Side-chain swaps in a minibinder against an Agromyces cupin protein

The target is an (S)-ureidoglycine aminohydrolase cupin domain-containing protein from Agromyces, or possibly one domain of it: MSLAADYSPADLRDLALEPTGAPARVLAGDPQTAEHVLVAREGLEIGVWEVTPGEFASAKHGIGEVMQFLSGEGTITHADGSATRIAPGTVVALEPGWTGTWRVTATVRKVYTIFDAAAPADVDTAAAADADTPDAASETQRNTADI

The starting minibinder has 81 residues: SLSKEEMEKIFEEIKEFVKEKGLNIPEEVIKDLVEAIDNQNVNFDELSDDELEFVIKEFYKSGHDGGPKYLLEKYRKEQQQ

Predicted structure:
Amino acid sequence: MSLAADYSPADLRDLALEPTGAPARVLAGDPQTAEHVLVAREGLEIGVWEVTPGEFASAKHGIGEVMQFLSGEGTITHADGSATRIAPGTVVALEPGWTGTWRVTATVRKVYTIFDAAAPADVDTAAAADADTPDAASETQRNTADI
Amino acid sequence: SLSKEEMEKIFEEIKEFVKEKGLNIPEEVIKDLVEAIDNQNVNFDELSDDELEFVIKEFYKSGHDGGPKYLLEKYRKEQQQ
């Protein structure tokens, strides 16, 4: 196995994906997902993922995700009500603890990297708060995301 | 459609299961999983402990790659070999 791999835009666009079912929490329509994992190891997964039109609730709990869109149309609405438009080339970075919703109007395909929340952290790693503080500390955990 | 009372019962059972297995799964993940179980019509009472543990761990790690229905089908398929 080579120590390096690359994937052209055409490779990523044309990659055959395996069906992975509906998103866990569908809000509207009948969105269906598919994926192909390119790299998988403890704490790291890189792959290509698709979802067909529909709306669904989404969360990143013990992991974060960086994604770059290859194709499709839609909107990601964040918990604070702000929105990111899905468009080819757009990069979205979601920290552990992120919640929101997707509204997909044309099948979205993305390249993604999923990574574990900061290791080798204690359960109270969130105590090291900074501008990008992930989900609140477990001691006073209050999750009112009602989507 | 599970009733509100049925969903609350499942939530408490998963919460207790997570604690007993020493899994570090936040309550908000359990809440999302219960909602997904209802949404996808997964029969919670028919899940074995091994099936439930797999579904919980994969749901927590996979972000939103699929719900409990897909995860359960994946686990069962792997066990039939």
């Amino acid at each position: 196995m080579s120590l390096a791999a690359d994937y052209s835009p055409a490779d990523l666009r044309d990659l055959a994906l395996e069906p992975t079912g509906a998103p866990a929490r569908v809000l509207a329509g009948d969105p269906q997902t598919a994926e192909h994992v390119l790299v998988a190891r403890e704490g790291l997964e890189i792959g290509v993922w698709e979802v067909t039109p529909g709306e669904f609730a989404s969360a990143k709990h013990g992991i974060g995700e960086v994604m770059q869109f290859l194709s499709g149309e839609g909107t990601i609405t964040h918990a604070d009500g702000s929105a990111t438009r899905i468009a080819p080339g757009t990069v979205v970075a979601l920290e552990p603890g992120w919640t929101g919703t997707w509204r997909v109007t044309a099948t979205v395909r993305k390249v993604y990297t999923i990574f574990d929340a900061a290791a080798p952290a204690d359960v109270d790693t969130a105590a090291a708060a900074d501008a990008d503080t992930p989900d609140a500390a477990s001691e006073t955990q209050r999750n009112t995301a009602d989507i | 459609s599970l009733s509100k009372e049925e969903m609350e019962k499942i939530f408490e059972e998963i919460k207790e299961f997570v604690k007993e297995k020493g899994l570090n799964i936040p309550e908000e993940v359990i809440k999302d999983l219960v909602e997904a179980i209802d949404n996808q019509n997964v029969n919670f009472d028919e899940l074995s402990d091994d099936e439930l543990e797999f579904v919980i761990k994969e749901f927590y790690k996979s972000g939103h790659d699929g719900g409990p229905k897909y995860l359960l089908e994946k686990y069962r398929k792997e066990q039939q070999q």

Let's look at the site. It includes two target loops, A22 to V26 and H61 to G62, along with strands bearing aromatic residues, such as W49 and Y112, and charged ones, such as E35, K60 and K110. On binder helix 2, V29 rests on target H61, D32 and E35 form salt bridges with target R25, A36 lies against target A24, and Q40 hydrogen-bonds to the backbone of target A22 and P23.

Nothing here is measured experimentally; structures and binding effects alike are computational predictions. Each variant makes one swap in the best design so far, which we call the parent sequence.

1. D65Q is worth a look, because it is predicted to impair binding severely. In a binder loop, D65 has no stable partner on the target. Glutamine only grazes target T20, T33, E35 and W49, and the binder shifts position. Losing the charge or adding length may be responsible.

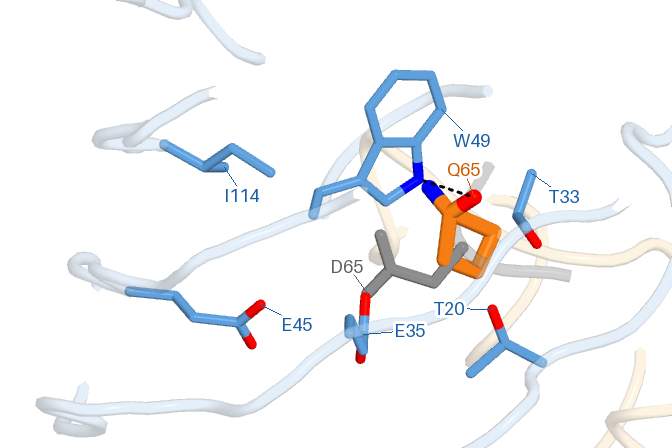
D65Q, with the old side chain in gray, the new in orange, and target residues including T20, E35 and W49 in blue. In every panel, a dashed line is a polar contact in that particular model; the text goes by what most predictions agree on, which may be fewer bonds.

2. For the D65F variant, we'd expect binding to be much weaker than the parent sequence's. The ring merely brushes target A22, P23, A24 and K60. It seems we have traded a small, easily solvated acid for a hydrophobic group with nowhere to settle.

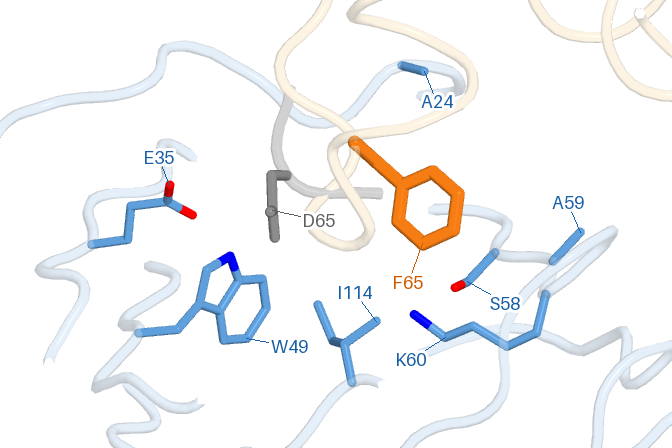
D65F, shown with target A24, W49 and K60.

3. Next we examine A36K, and the computed result is a large loss in binding. Alanine on helix 2 sits against target A24, whereas with lysine the binder cannot be placed reliably. A long, charged side chain probably doesn't fit so close a contact.

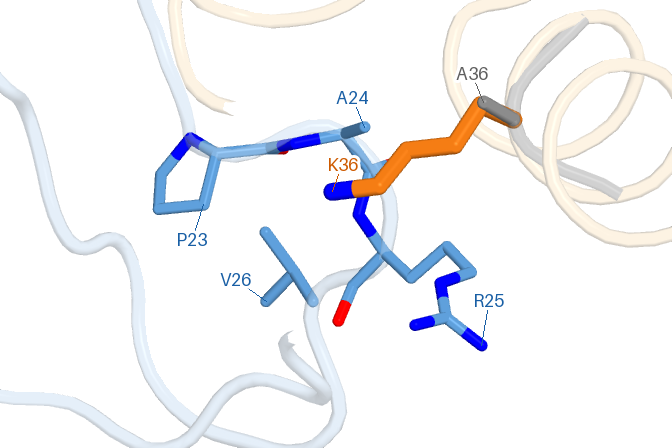
A36K laid onto the parent sequence's pose, with target P23 to V26.

4. As a variant of the parent sequence, G67I is predicted to be a far weaker binder. The loop glycine lightly touches target A22 and A24, and isoleucine leaves the binding mode uncertain. The loop may need glycine's small size or its backbone freedom.

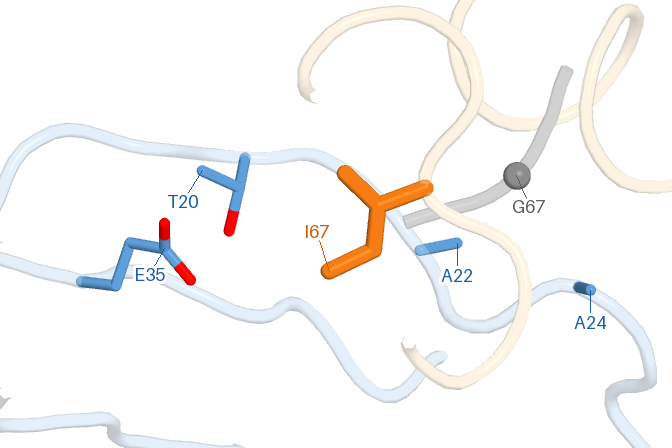
G67I, with target T20, A22 and A24.

5. The modelled grip of the D65E variant loosens. Unlike aspartate in the parent sequence, glutamate meets target W49, hydrogen-bonds to S58, forms a salt bridge with K60 and pairs backbones with A24. These contacts look favorable and don't explain the loss.

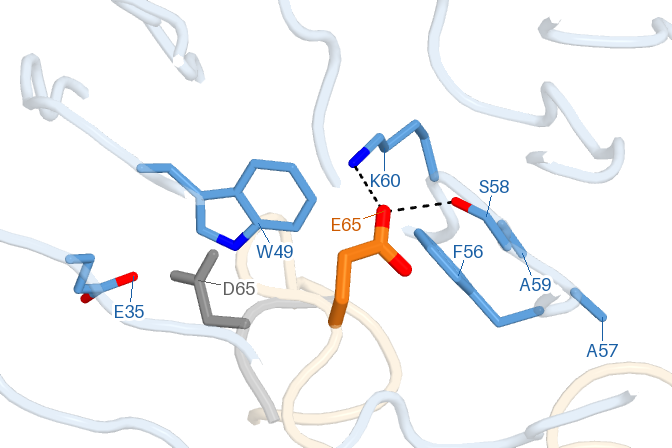
D65E, with target W49, S58 and K60.

6. Relative to the parent sequence, H64K is expected to bind worse. The loop histidine skims target W49, K60, E65 and K110. Lysine instead lies against target E35 and Y112 and forms salt bridges with target E35 and E45. Perhaps those pairs don't repay the cost of stripping water from the charges.

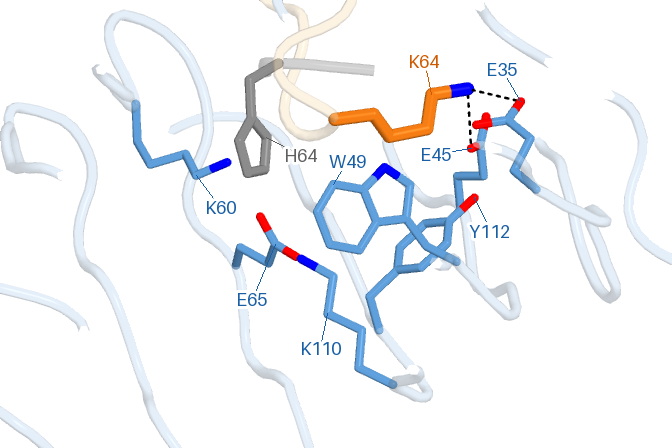
H64K, with target E35, E45 and Y112.

7. N39V deserves a look, because it sharply impairs predicted binding. Asparagine on helix 2 makes glancing contact with target A24 and V26, and valine keeps only the first. So small a difference hardly explains the drop, though valine's side chain cannot hydrogen-bond and tends to suit helices poorly.

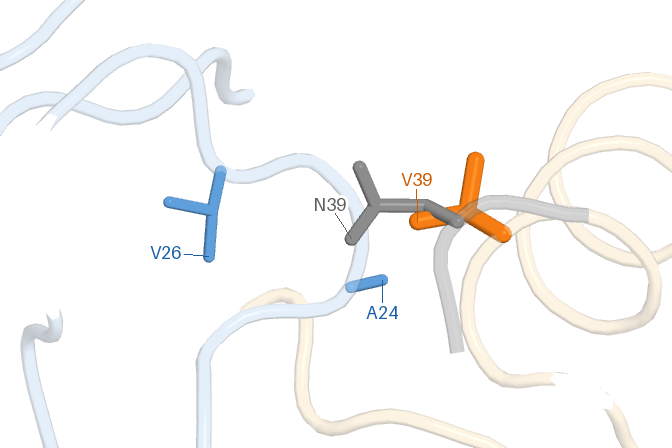
N39V, with target A24 and V26.

8. For H64W, we'd expect much weaker binding than the parent sequence's. Tryptophan replaces histidine's light contacts with packing against target W49 and Y112, but binder D32 and F59 stop packing against target R25 and A24, respectively. Fitting the big ring may disturb the rest of the interface.

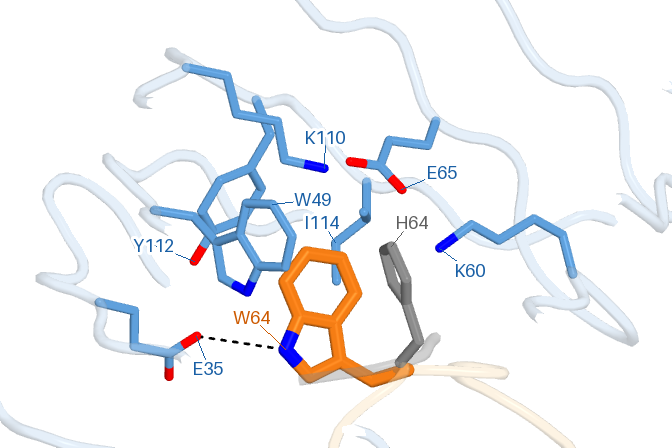
H64W, with target W49, K110 and Y112.

9. When we examine H64V, the computed result is a loss in binding. Valine settles against target S58 and A59 rather than histidine's neighbors, the binder moves, and its D32 loses packing with target R25. Together, the three swaps here suggest that histidine's compact, polar ring is hard to replace.

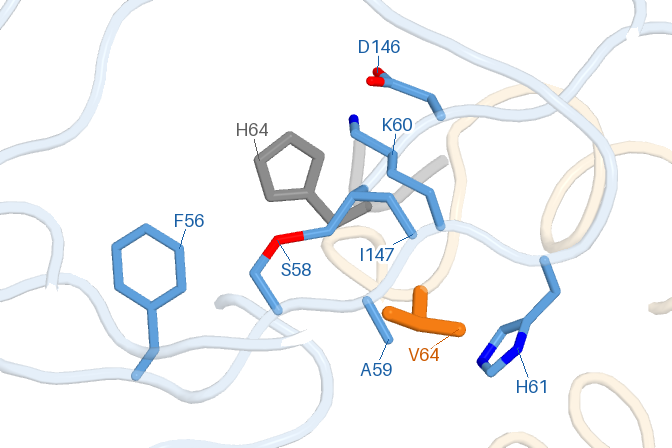
H64V, with target S58, A59 and K60.

10. Q40Y is predicted to be a much weaker binder than the parent sequence. Glutamine hydrogen-bonds to the backbone of target A22 and P23, while tyrosine yields no trustworthy arrangement of the complex. A bulky ring presumably cannot stand in for that slender amide.

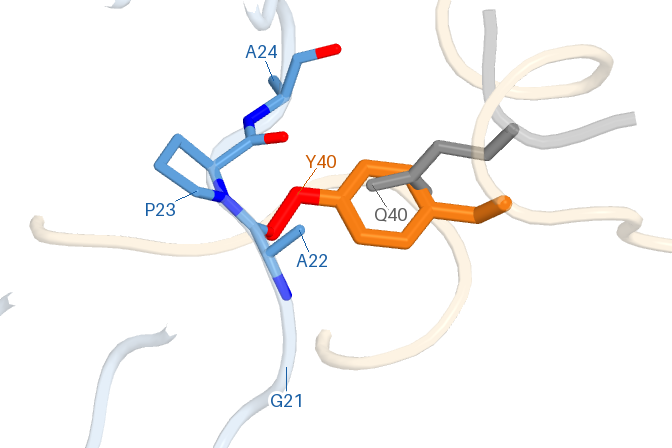
Q40Y, with target G21 to A24.

11. The modelled grip of the N39Q variant tightens. Where asparagine scarcely reached the target, glutamine lies along target R25 and V26 and hydrogen-bonds to the V26 backbone. One extra methylene apparently brings the amide into range, outweighing the lost packing of binder F59 on target A24. This variant becomes the parent sequence.

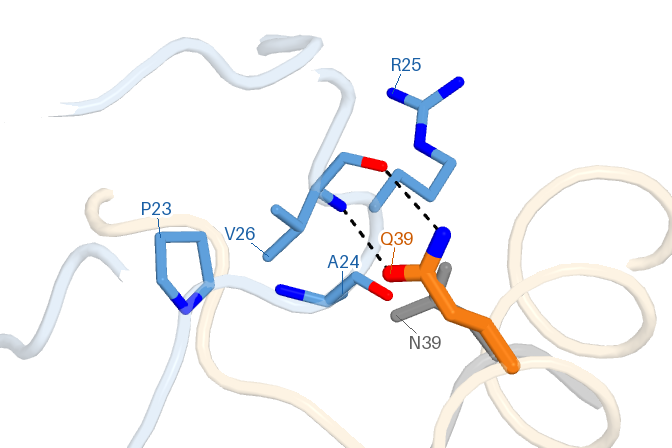
N39Q, with target R25 and V26.

12. Relative to that new parent sequence, V29A is expected to bind better. Both side chains rest on target H61, but with alanine, binder E35 regains the salt bridge to target R25 that we saw at the start. The smaller residue may let helix 2 seat more comfortably. We carry V29A forward.

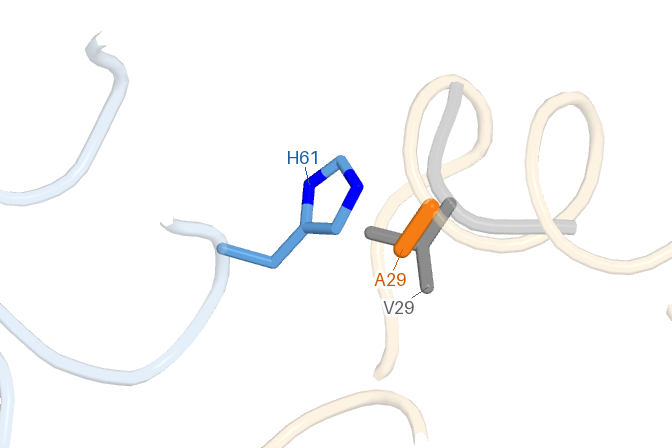
V29A, with target H61.

13. G66H is worth a look, because it improves predicted binding. The loop glycine only brushes target A24. Histidine hydrogen-bonds to target E35, and nearby binder H64 now packs against target K110. Either the new bond or a better-ordered loop could be helping. G66H joins the parent sequence.

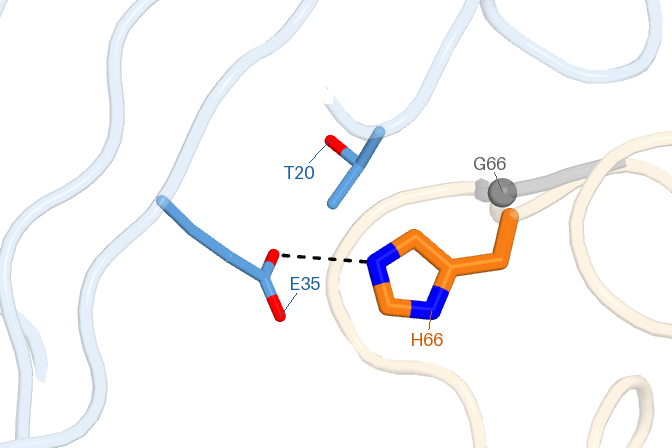
G66H, with target T20 and E35.

14. For H66D, we'd expect binding on par with the parent sequence's. Aspartate gives up the hydrogen bond and puts a negative charge near target E35, so the contacts don't account for the tie. It suggests that the previous gain owes more to replacing flexible glycine than to that particular bond. We keep H66.

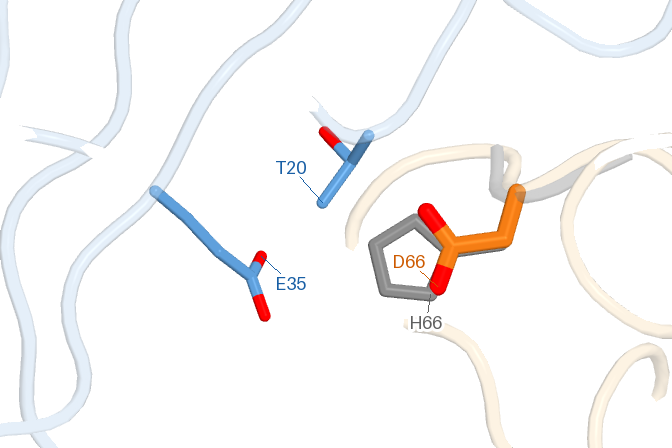
H66D, with target T20 and E35.

15. We examine E28L, and the computed binding is about level with the parent sequence's. Glutamate and leucine alike only graze target H61 from helix 2, which probably leaves their different chemistry little to act on. Binder E28 stays.

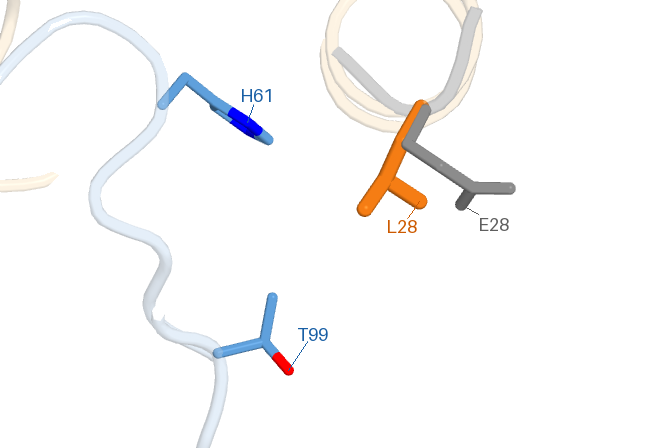
E28L, with target H61 and T99.

16. As a variant of the parent sequence, Q40F is predicted to be a weaker binder. Phenylalanine covers target A22, P23 and A24, and binder D65 gains packing against target P23, but glutamine's hydrogen bond to the P23 backbone is gone. As with tyrosine, a ring seems a poor exchange for the amide, so Q40 stays.

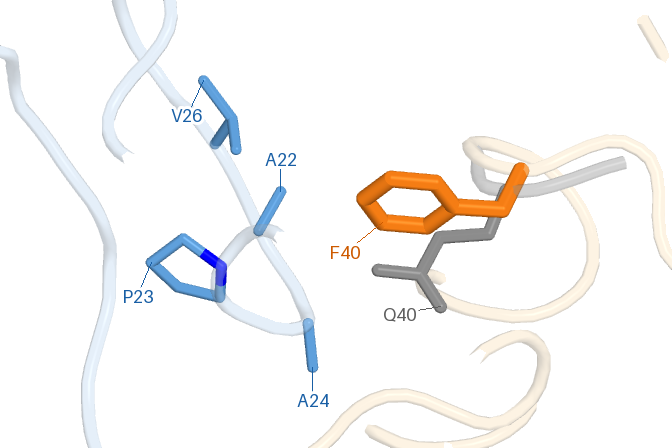
Q40F, with target A22, P23 and A24.

The best design overall carries V29A, N39Q and G66H, and is predicted to bind far better than the start, with a confidently modelled interface: SLSKEEMEKIFEEIKEFVKEKGLNIPEEAIKDLVEAIDQQNVNFDELSDDELEFVIKEFYKSGHDHGPKYLLEKYRKEQQQ

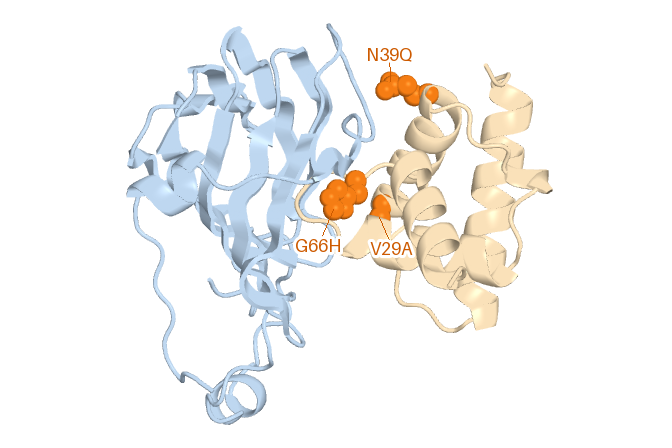
The final complex, with the target in pale blue, the binder in pale orange, and the side chains changed by V29A, N39Q and G66H as orange spheres.

So what does this target want? On binder helix 2, the predictions favor small side chains at 29 and 36, against target H61 and A24, and glutamines at 39 and 40, whose amides reach the backbone of target V26 and P23. Binder D32 pairs with target R25, Y60 rests on target H61 and G62, and Y70 on target T20, though no swap tests those three.

In the binder loop, the predictions favor histidine at 64, which in the final design hydrogen-bonds to target E35, E65 and K110 amid W49, Y112 and I114. They favor aspartate at 65, which ends up bonded to target A24, S58 and A59, and glycine at 67. At 66, histidine does better than glycine and aspartate does about as well as histidine, while 28 accepts glutamate or leucine.

What the predictions suggest avoiding is bulk at binder positions 36 and 67, valine at 39, aromatic rings at 40, and trading H64 or D65 for a residue simply because it makes more contacts.